Nanobody on a bacterial 7,8-dihydroneopterin aldolase: which side chains suit this surface?

The target is 7,8-dihydroneopterin aldolase from an Acidobacteriota bacterium, an enzyme of folate biosynthesis. The chemical problem is a mixed surface: greasy patches sit close to both basic and acidic side chains. A binder has to cover the grease without stranding a charge or leaving a polar group unpaired. Nothing here has been measured at the bench; the structures and the binding outcomes are all computed predictions.

Target sequence: MDKIFLEGIRLGIKVGTTKEERSKPQPCRLDLTLVANLDQAGRTGELEGTVDYARVFKSVEKICLDETFTLLEEVAYQVCCQILENFEVKQVKLRIRKLQPFSDQLDSVGIEIKRKRRNVKK
Starting nanobody: DVQLVESGGGLVQPGGSLRLSCAYSGSFYNLLIMDWYRQAPGKERELVAGIQERVFSDADSTNYADSVKGRFTISRDSAKNTVYLQMNSLKPEDTAVYYCNAVDMRGDYAYNYWGQGTQVTVSS

A model of the two together, with the target as the first chain:
Amino acid sequence: MDKIFLEGIRLGIKVGTTKEERSKPQPCRLDLTLVANLDQAGRTGELEGTVDYARVFKSVEKICLDETFTLLEEVAYQVCCQILENFEVKQVKLRIRKLQPFSDQLDSVGIEIKRKRRNVKK
Amino acid sequence: DVQLVESGGGLVQPGGSLRLSCAYSGSFYNLLIMDWYRQAPGKERELVAGIQERVFSDADSTNYADSVKGRFTISRDSAKNTVYLQMNSLKPEDTAVYYCNAVDMRGDYAYNYWGQGTQVTVSS
Repeated sequence: MDKIFLEGIRLGIKVGTTKEERSKPQPCRLDLTLVANLDQAGRTGELEGTVDYARVFKSVEKICLDETFTLLEEVAYQVCCQILENFEVKQVKLRIRKLQPFSDQLDSVGIEIKRKRRNVKK
Repeated sequence: DVQLVESGGGLVQPGGSLRLSCAYSGSFYNLLIMDWYRQAPGKERELVAGIQERVFSDADSTNYADSVKGRFTISRDSAKNTVYLQMNSLKPEDTAVYYCNAVDMRGDYAYNYWGQGTQVTVSS
């Protein structure tokens, strides 16, 4: 399976179960793996034959910075759904971690989800 | 190591304006989030305004405390390594020491840096 990696996406996200946590950005790291067919880009050298990772990054940035969330699961769900909807990606895996949520007592907390494109004739 | 130096504080009449500056320097990777906090005598430090750069957007992401919305504006000049806080329509309750804070993310860690603070006094 051909894959595209976007690793170490660093964003401050308003996320948490408390009002205090949601009032300011929390430092987060996101890592994406996209399953896509890369054969055409490999043969032709044309950007049209692959997934434009700059546009993927822009989409992730917009989702994460324009909204406030209660759970990391909400962030991950929205990011994965938007990627599958807007890009030629068969499957997306997202790992999102909140860094140092308890200062020096815990390095990070996070989740990892995987979502597949539903079979749509297009 | 990152150093933050605030300037622009002072004594001002109610209704007046001040512009605070936070110059940052030193060894940093990516100053993801830059914030202004303030602390009045006998009170806890509180967030005033924050700014976060967007890679593919025309404008930075900003946020403000409710008590300063419409009066204060945070901005960044990355060419000068400086963050500003324009404070208009100042009130006595804005009297505080104002601190600059930066978060620099490296790998899996977030590093916080603080300036020494600058005094703002609003008095009739």

Numbers run straight along each chain as shown, not by an antibody scheme. In the starting model, CDR1 meets the target's R10, L11 and P25. CDR2 lies along G12, F57, E61 and D66, and CDR3 covers P27, C28, R29, R97, L99, Q100 and D107. Each mutant below is compared with the best design so far.

1. The first mutant is F56Y/G107A/D108T. In CDR2, the binder's F56 packs on the target's A54, F57 and K58, and its backbone hydrogen-bonds to E61. In CDR3, G107 only grazes R10 and R29, while D108 forms salt bridges with R29 and R97. Computed binding goes down, so the starting design stays in place. Y56 now packs only on K58, A107 gains a backbone hydrogen bond to R29, and T108 makes only slight contacts. A likely contributor is that uncharged threonine cannot pair with the two arginines, though three replacements share the result.

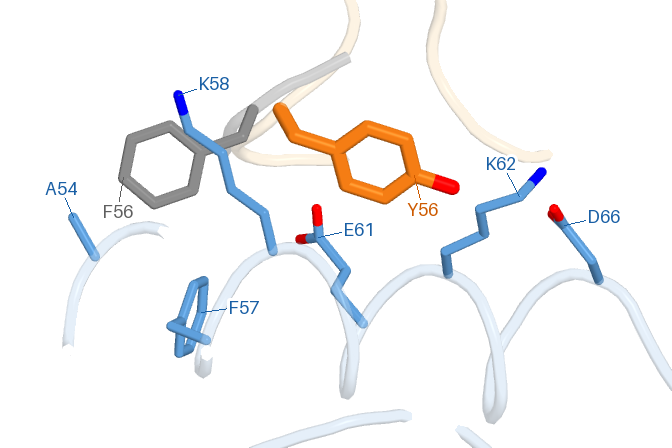
Close-up of F56Y, old side chain gray and new one orange, with the target's A54, F57, K58, E61, K62 and D66 in blue. In every panel, a dashed line is a polar contact in that particular model; a bond that most other predictions lack is treated as absent in the text.

2. Next comes Q52F/F56I/M105E. The binder's Q52 (CDR2) hydrogen-bonds to the backbone of the target's G12 and packs on G12 and L65. F56 has the contacts described above, and M105 (CDR3) packs on R10, P27, C28 and L99. Predicted binding is sharply reduced, and none of this is kept. The model gives no trustworthy placement for the mutant, so there are no new contacts to read. Glutamate is a poor match for the greasy part of M105's surroundings, which may contribute, but the three replacements cannot be separated.

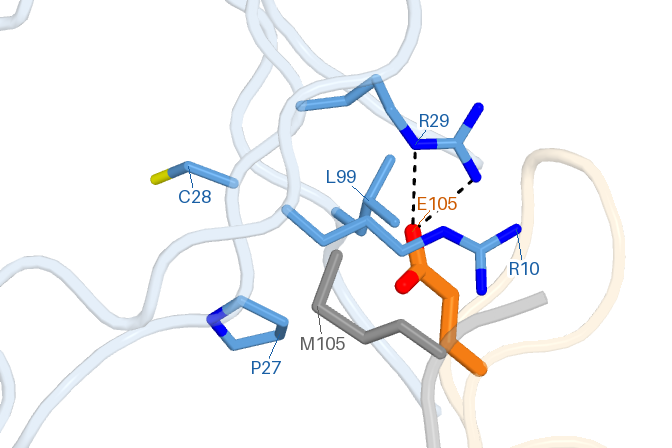
Close-up of M105E with the target's R10, P27, C28, R29 and L99.

3. This mutant is Y29R/Q52K/D108P. Y29, in CDR1, has no steady contact with the target; Q52 holds the G12 backbone, and D108 bridges R29 and R97. The mutant falls far behind in the prediction, and the starting design remains the best. Again the modelled pose is too uncertain to interpret. One plausible factor is that proline has no charge to offer the target's arginines, but the blame can't be assigned.

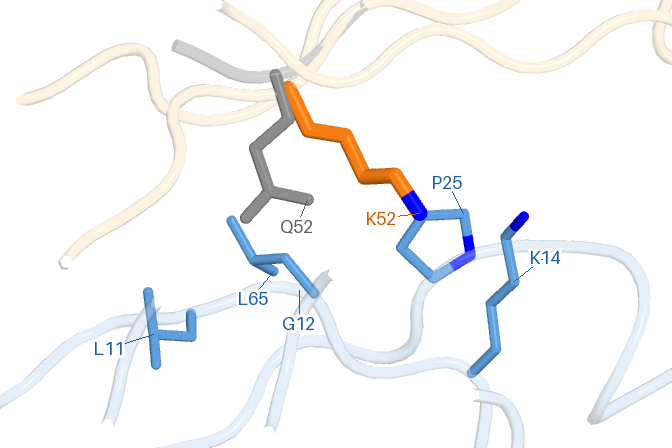
Close-up of Q52K, with the variant laid onto the earlier design's pose, beside the target's L11, G12, K14, P25 and L65.

4. Now R54N/S57T/Y109V. R54 (CDR2) packs on the target's E61 and forms a salt bridge with D66. S57 touches nothing steadily, and Y109 (CDR3) packs on Q100 and D107, with a hydrogen bond to D107. The mutant is predicted to weaken binding and is dropped. N54 still packs on E61 but the bridge to D66 is gone; T57 and V109 make only slight contacts. Probably the loss of polar partners for the target's two aspartates matters, without saying which counts more.

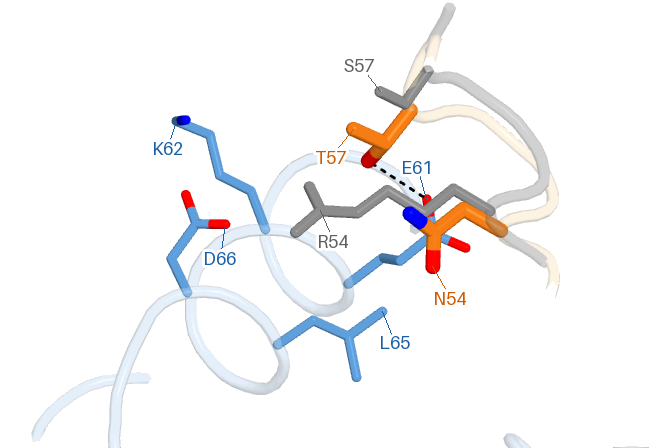
Close-up of R54N and S57T with the target's E61, K62, L65 and D66.

5. Two neighbors in CDR3 change in Y109K/A110T. Y109 has its packing and hydrogen bond at D107, while A110 packs on P27 and makes a backbone hydrogen bond to Q100. This one comes out ahead in the prediction, so both replacements carry forward. K109 forms a salt bridge with D107. T110 keeps the old contacts, adds packing on L99 and gains a side-chain hydrogen bond to Q100. A basic residue facing an acid is a sensible explanation, with threonine's extra contacts as an equally open one.

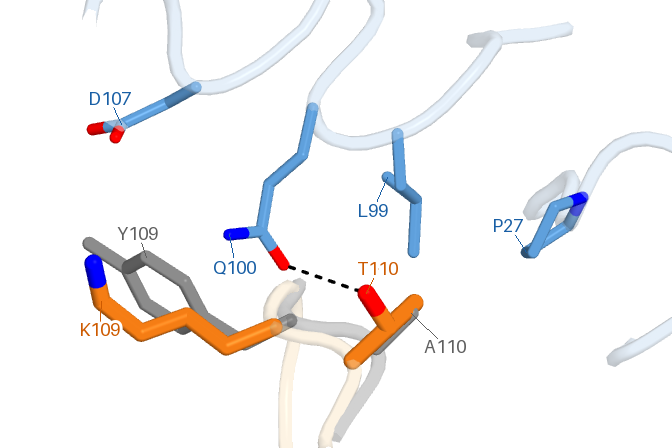
Close-up of A110T and Y109K with the target's P27, L99, Q100 and D107.

6. The replacements are N30S/I33L/R54G. In CDR1, N30 packs on the target's R10 and I33 on P25; R54 packs on E61 and L65 and bridges D66. Computed binding goes down, and the best design so far is unchanged. S30 has no steady contact, L33 packs on P25 just as isoleucine did, and G54 only brushes E61. Glycine has no side chain to reach D66, which likely hurts, though N30S may share the blame.

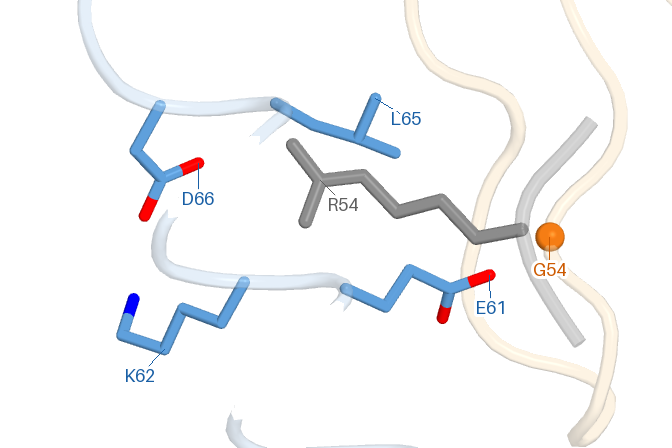
Close-up of R54G with the target's E61, K62, L65 and D66.

7. I33L returns, now in I33L/R106S/K109R. I33 packs on P25, R106 (CDR3) has no steady contact, and K109 bridges D107. Predicted binding is improved, and all three replacements are kept. Yet the listed contacts hardly move: L33 still packs on P25, S106 still touches nothing steadily, and R109 still bridges D107. The contacts therefore don't explain the gain; they show only that arginine can do lysine's job here.

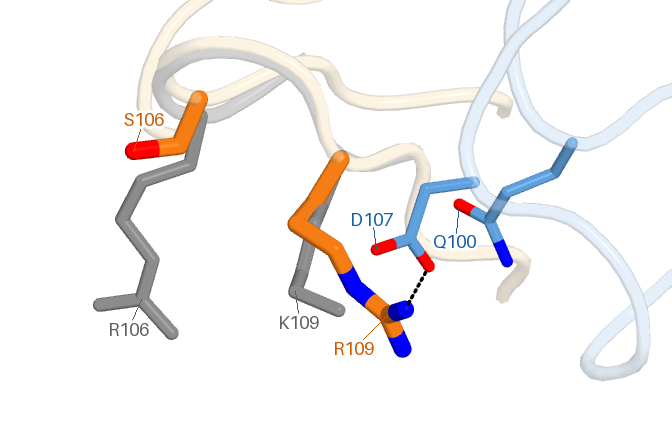
Close-up of K109R and R106S with the target's Q100 and D107.

8. Consider L33F/R54V/D108R. L33 packs on P25, R54 serves E61, L65 and D66, and D108 bridges R29 and R97. The mutant comes out behind in the prediction and is set aside. F33 spreads over G12, P25 and P27, so that contact grows, while V54 keeps only E61. R108 now sits near the target's R97, and repulsion between like charges is a reasonable suspect.

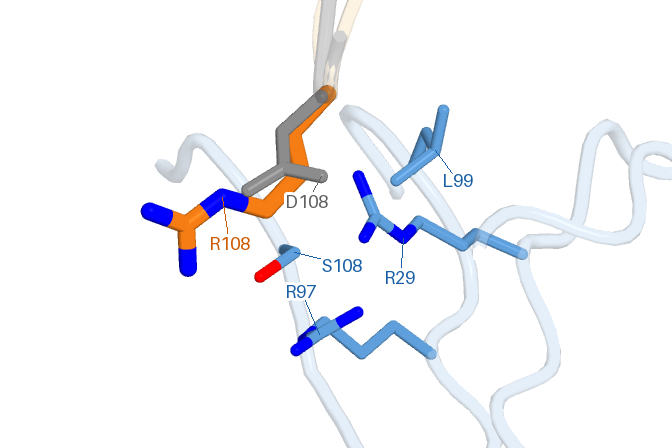
Close-up of D108R with the target's R29, R97, L99 and S108.

9. In G107E/N112S, both positions are in CDR3. G107 barely contacts the target's R29 and L99, and N112 has no steady contact. Predicted binding is essentially unchanged, so neither replacement is adopted. E107 does gain a salt bridge and a backbone hydrogen bond with R29, and S112 remains idle. At the same time D108 loses its own bridge to R29, so one acid may simply be standing in for another.

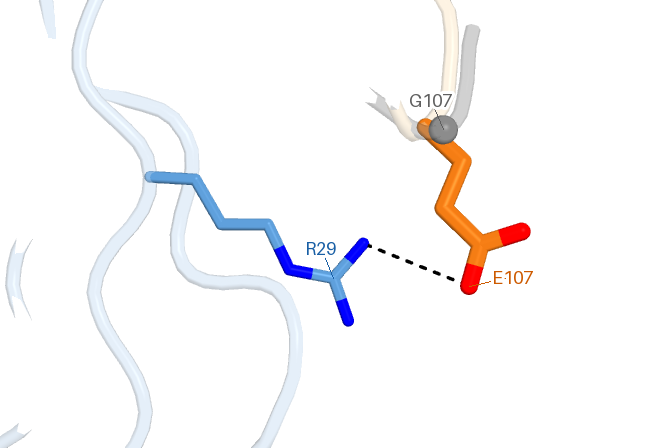
Close-up of G107E with the target's R29.

10. Three contact residues change in N30S/L32Q/T110A. N30 packs on R10; L32, also in CDR1, packs on R10, L11 and P27; T110 packs on P27 and L99 and hydrogen-bonds to Q100 through both backbone and side chain. Computed binding drops a long way, and the best design so far holds. S30 loses its contact, Q32 swaps its packing for a hydrogen bond to the R10 backbone, and A110 keeps P27 and the backbone bond only. Trading a greasy side chain for a polar one over L11 and P27 probably costs something, but the shares are unknown.

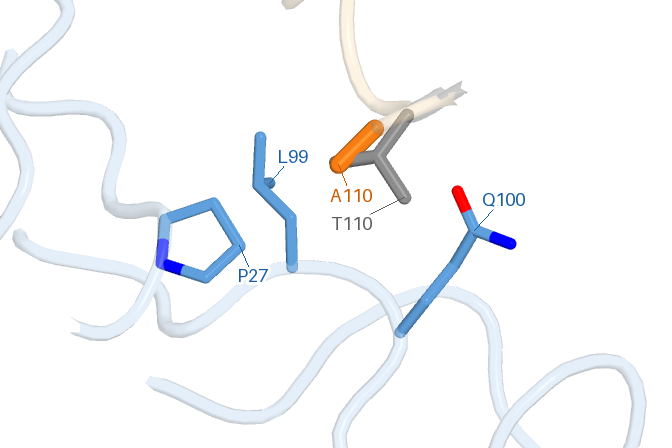
Close-up of T110A with the target's P27, L99 and Q100.

11. G107E reappears in N30R/S57G/G107E. N30 packs on R10, S57 has no steady contact, and G107 grazes R29 and L99. The mutant is predicted to strengthen binding, and all three replacements carry forward. E107 again pairs with R29 by salt bridge and backbone hydrogen bond, as D108 gives up its bridge there. R30 packs on R10 and G57 touches nothing. The acid facing R29 is chemically sensible, but the same replacement brought no gain in mutant 9, so the credit stays with the group.

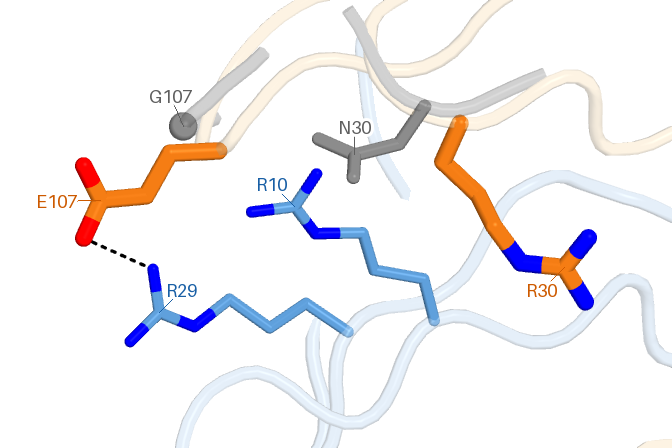
Close-up of G107E and N30R with the target's R10 and R29.

12. The next mutant is L33E/E107D. L33 packs on P25, and E107 holds R29 by salt bridge and backbone hydrogen bond. Predicted binding is reduced, and both are discarded. This is instructive, because E33 gains a salt bridge with the target's K24 and still packs on P25, while D107 bridges both R10 and R29. The backbone bond to R29 is lost, however, and that may be part of the cost. New charge pairs alone don't guarantee a better prediction.

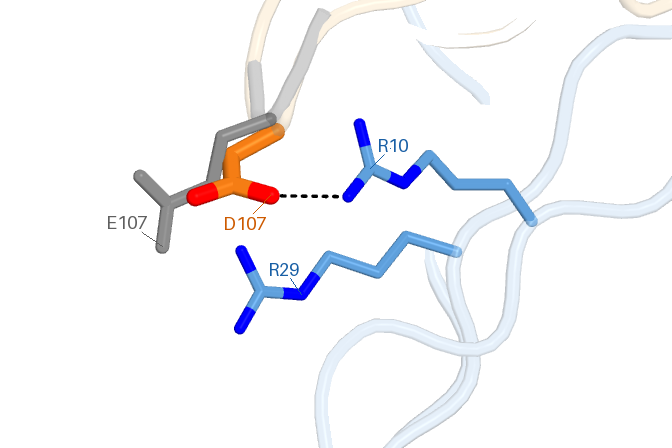
Close-up of E107D with the target's R10 and R29.

13. Q52F/T110L puts greasy side chains at two polar positions. Q52 hydrogen-bonds to the G12 backbone and packs on G12 and L65; T110 has its packing and paired hydrogen bonds at Q100. The mutant is far behind in the prediction and is rejected. F52 packs on L11 and L65, and L110 on P27, L99 and Q100, so grease is still covered. What disappears is the side-chain hydrogen bonding at both positions, a likely reason for the drop.

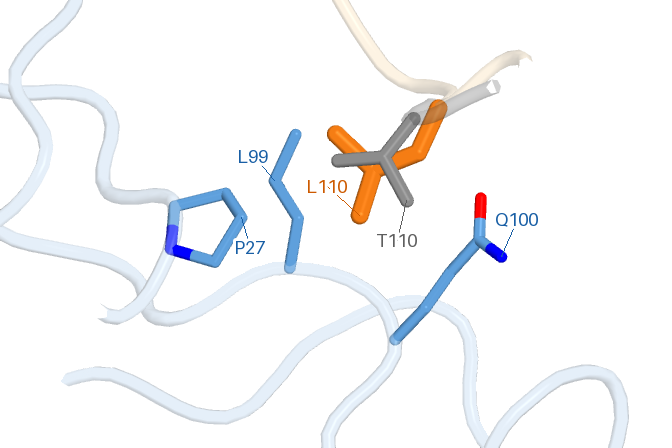
Close-up of T110L with the target's P27, L99 and Q100.

14. Here the mutant is L32G/S106N/T110R. L32 packs on L11 and P27, S106 brushes R10, and T110 plays the role just described. A large fall in computed binding follows, and nothing is carried over. G32 makes no steady contact, N106 makes slight ones, and R110 packs on P27 and Q100 but loses the side-chain hydrogen bond. Removing the leucine side chain presumably leaves L11 and P27 less covered, with T110R a possible partner in the loss.

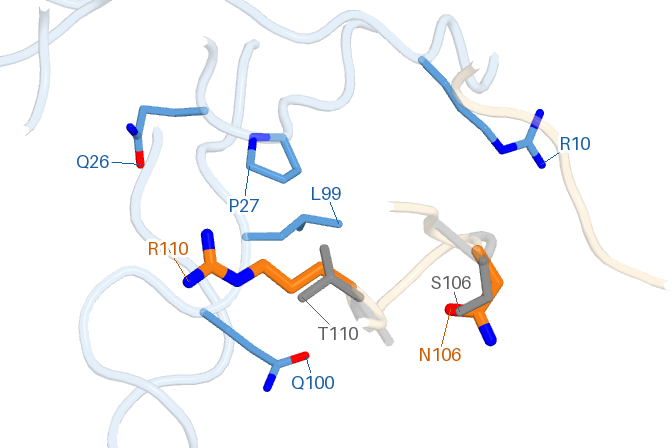
Close-up of T110R and S106N with the target's R10, Q26, P27, L99 and Q100.

15. R54Y/V55K/D108M follows. R54 packs on E61 and L65 and bridges D66; V55 packs on F57 with a backbone hydrogen bond to E61; D108 now only grazes L99. The mutant is predicted to weaken binding, and the best design so far stands. Y54 keeps the packing and hydrogen-bonds to D66, K55 keeps all of valine's contacts, and M108 packs on R29 and R97. Losing arginine's positive charge beside D66 may matter, but the largely preserved contacts leave much unexplained.

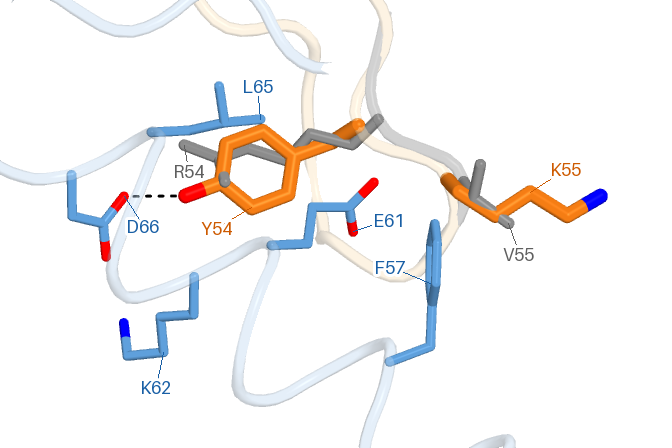
Close-up of R54Y and V55K with the target's F57, E61, K62, L65 and D66.

16. R54E/N101Y reverses a charge. R54 has the contacts just given, and N101, in CDR3, has no steady contact. Computed binding goes down, and the replacements are not kept. E54 still packs on E61 and L65 but now sits near two acids, E61 and D66, while Y101 touches nothing steadily. Like-charge repulsion at position 54 is the natural suspect, though an indirect effect of Y101 can't be excluded.

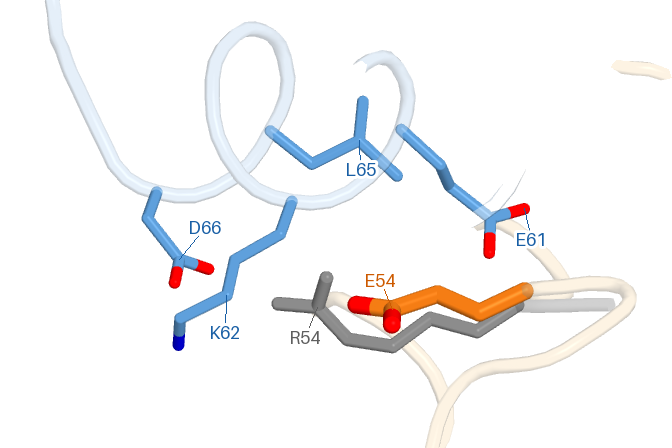
Close-up of R54E with the target's E61, K62, L65 and D66.

17. Both replacements in Q52I/R54K are in CDR2. Q52 holds the G12 backbone, and R54 bridges D66. Predicted binding is strongly reduced, so the best design so far is retained. I52 packs on G12, P25 and L65, and K54 packs on E61 and L65, but the hydrogen bond to G12 and the bridge to D66 are both gone. Isoleucine's side chain cannot hydrogen-bond, which probably contributes; lysine keeps the charge without the modelled bridge.

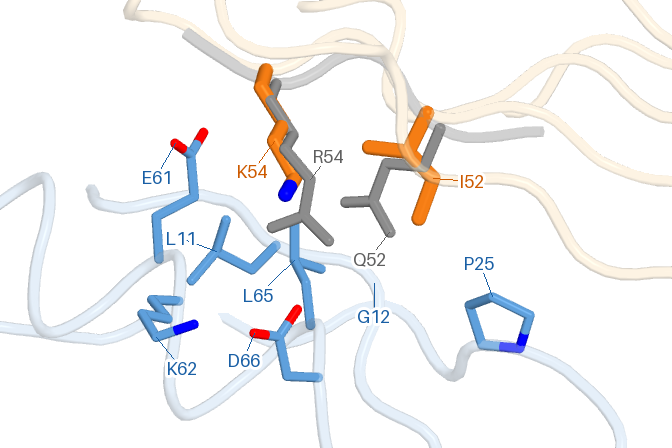
Close-up of Q52I and R54K with the target's L11, G12, P25, E61, K62, L65 and D66.

The overall best is therefore mutant 11, which carries N30R/I33L/S57G/R106S/G107E/Y109R/A110T relative to the start and comes out far ahead of it in the prediction.

Final nanobody: DVQLVESGGGLVQPGGSLRLSCAYSGSFYRLLLMDWYRQAPGKERELVAGIQERVFGDADSTNYADSVKGRFTISRDSAKNTVYLQMNSLKPEDTAVYYCNAVDMSEDRTYNYWGQGTQVTVSS

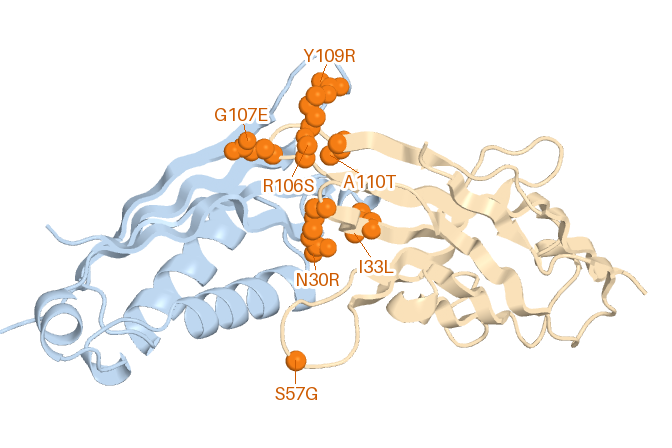
The whole final complex, target pale blue and binder pale orange, with the side chains that differ from the start as orange spheres.

What does this target want from a binder? In CDR2, the predictions favor glutamine at 52, hydrogen-bonded to the G12 backbone: phenylalanine, lysine and isoleucine all appear in mutants that fall far behind. They also favor arginine at 54, packed on E61 and L65 and bridging D66. Every substitute tried there sits in a weaker mutant, and glutamate is the clearest case to avoid. F56 is best left alone on present evidence.

In CDR1, a leucine at 32 suits L11 and P27, and a leucine at 33 suits P25. In CDR3, the greasy M105 fits around P27, C28 and L99, and threonine at 110 combines packing with hydrogen bonds to Q100. Alanine, leucine and arginine at 110 all appear in large drops, but always beside a change at 32 or 52, so the blame is shared.

Charges need care. A basic residue at 109 appears in both mutants where it was introduced and binding was predicted to improve, though its bridge to D107 is not steady in the final model. Glutamate at 107 pairs with R29, yet its benefit depends on the company it keeps. Every replacement of D108 sits in a weaker mutant, but D108 has little contact in the final model, so that lesson is tentative. R30 beside R10 is favored only as part of a group, and its contact doesn't explain why.

The predictions favor covering the grease, keeping the hydrogen bonds to G12 and Q100, and matching charges with their opposites. They disfavor giving up those polar contacts for extra greasy bulk.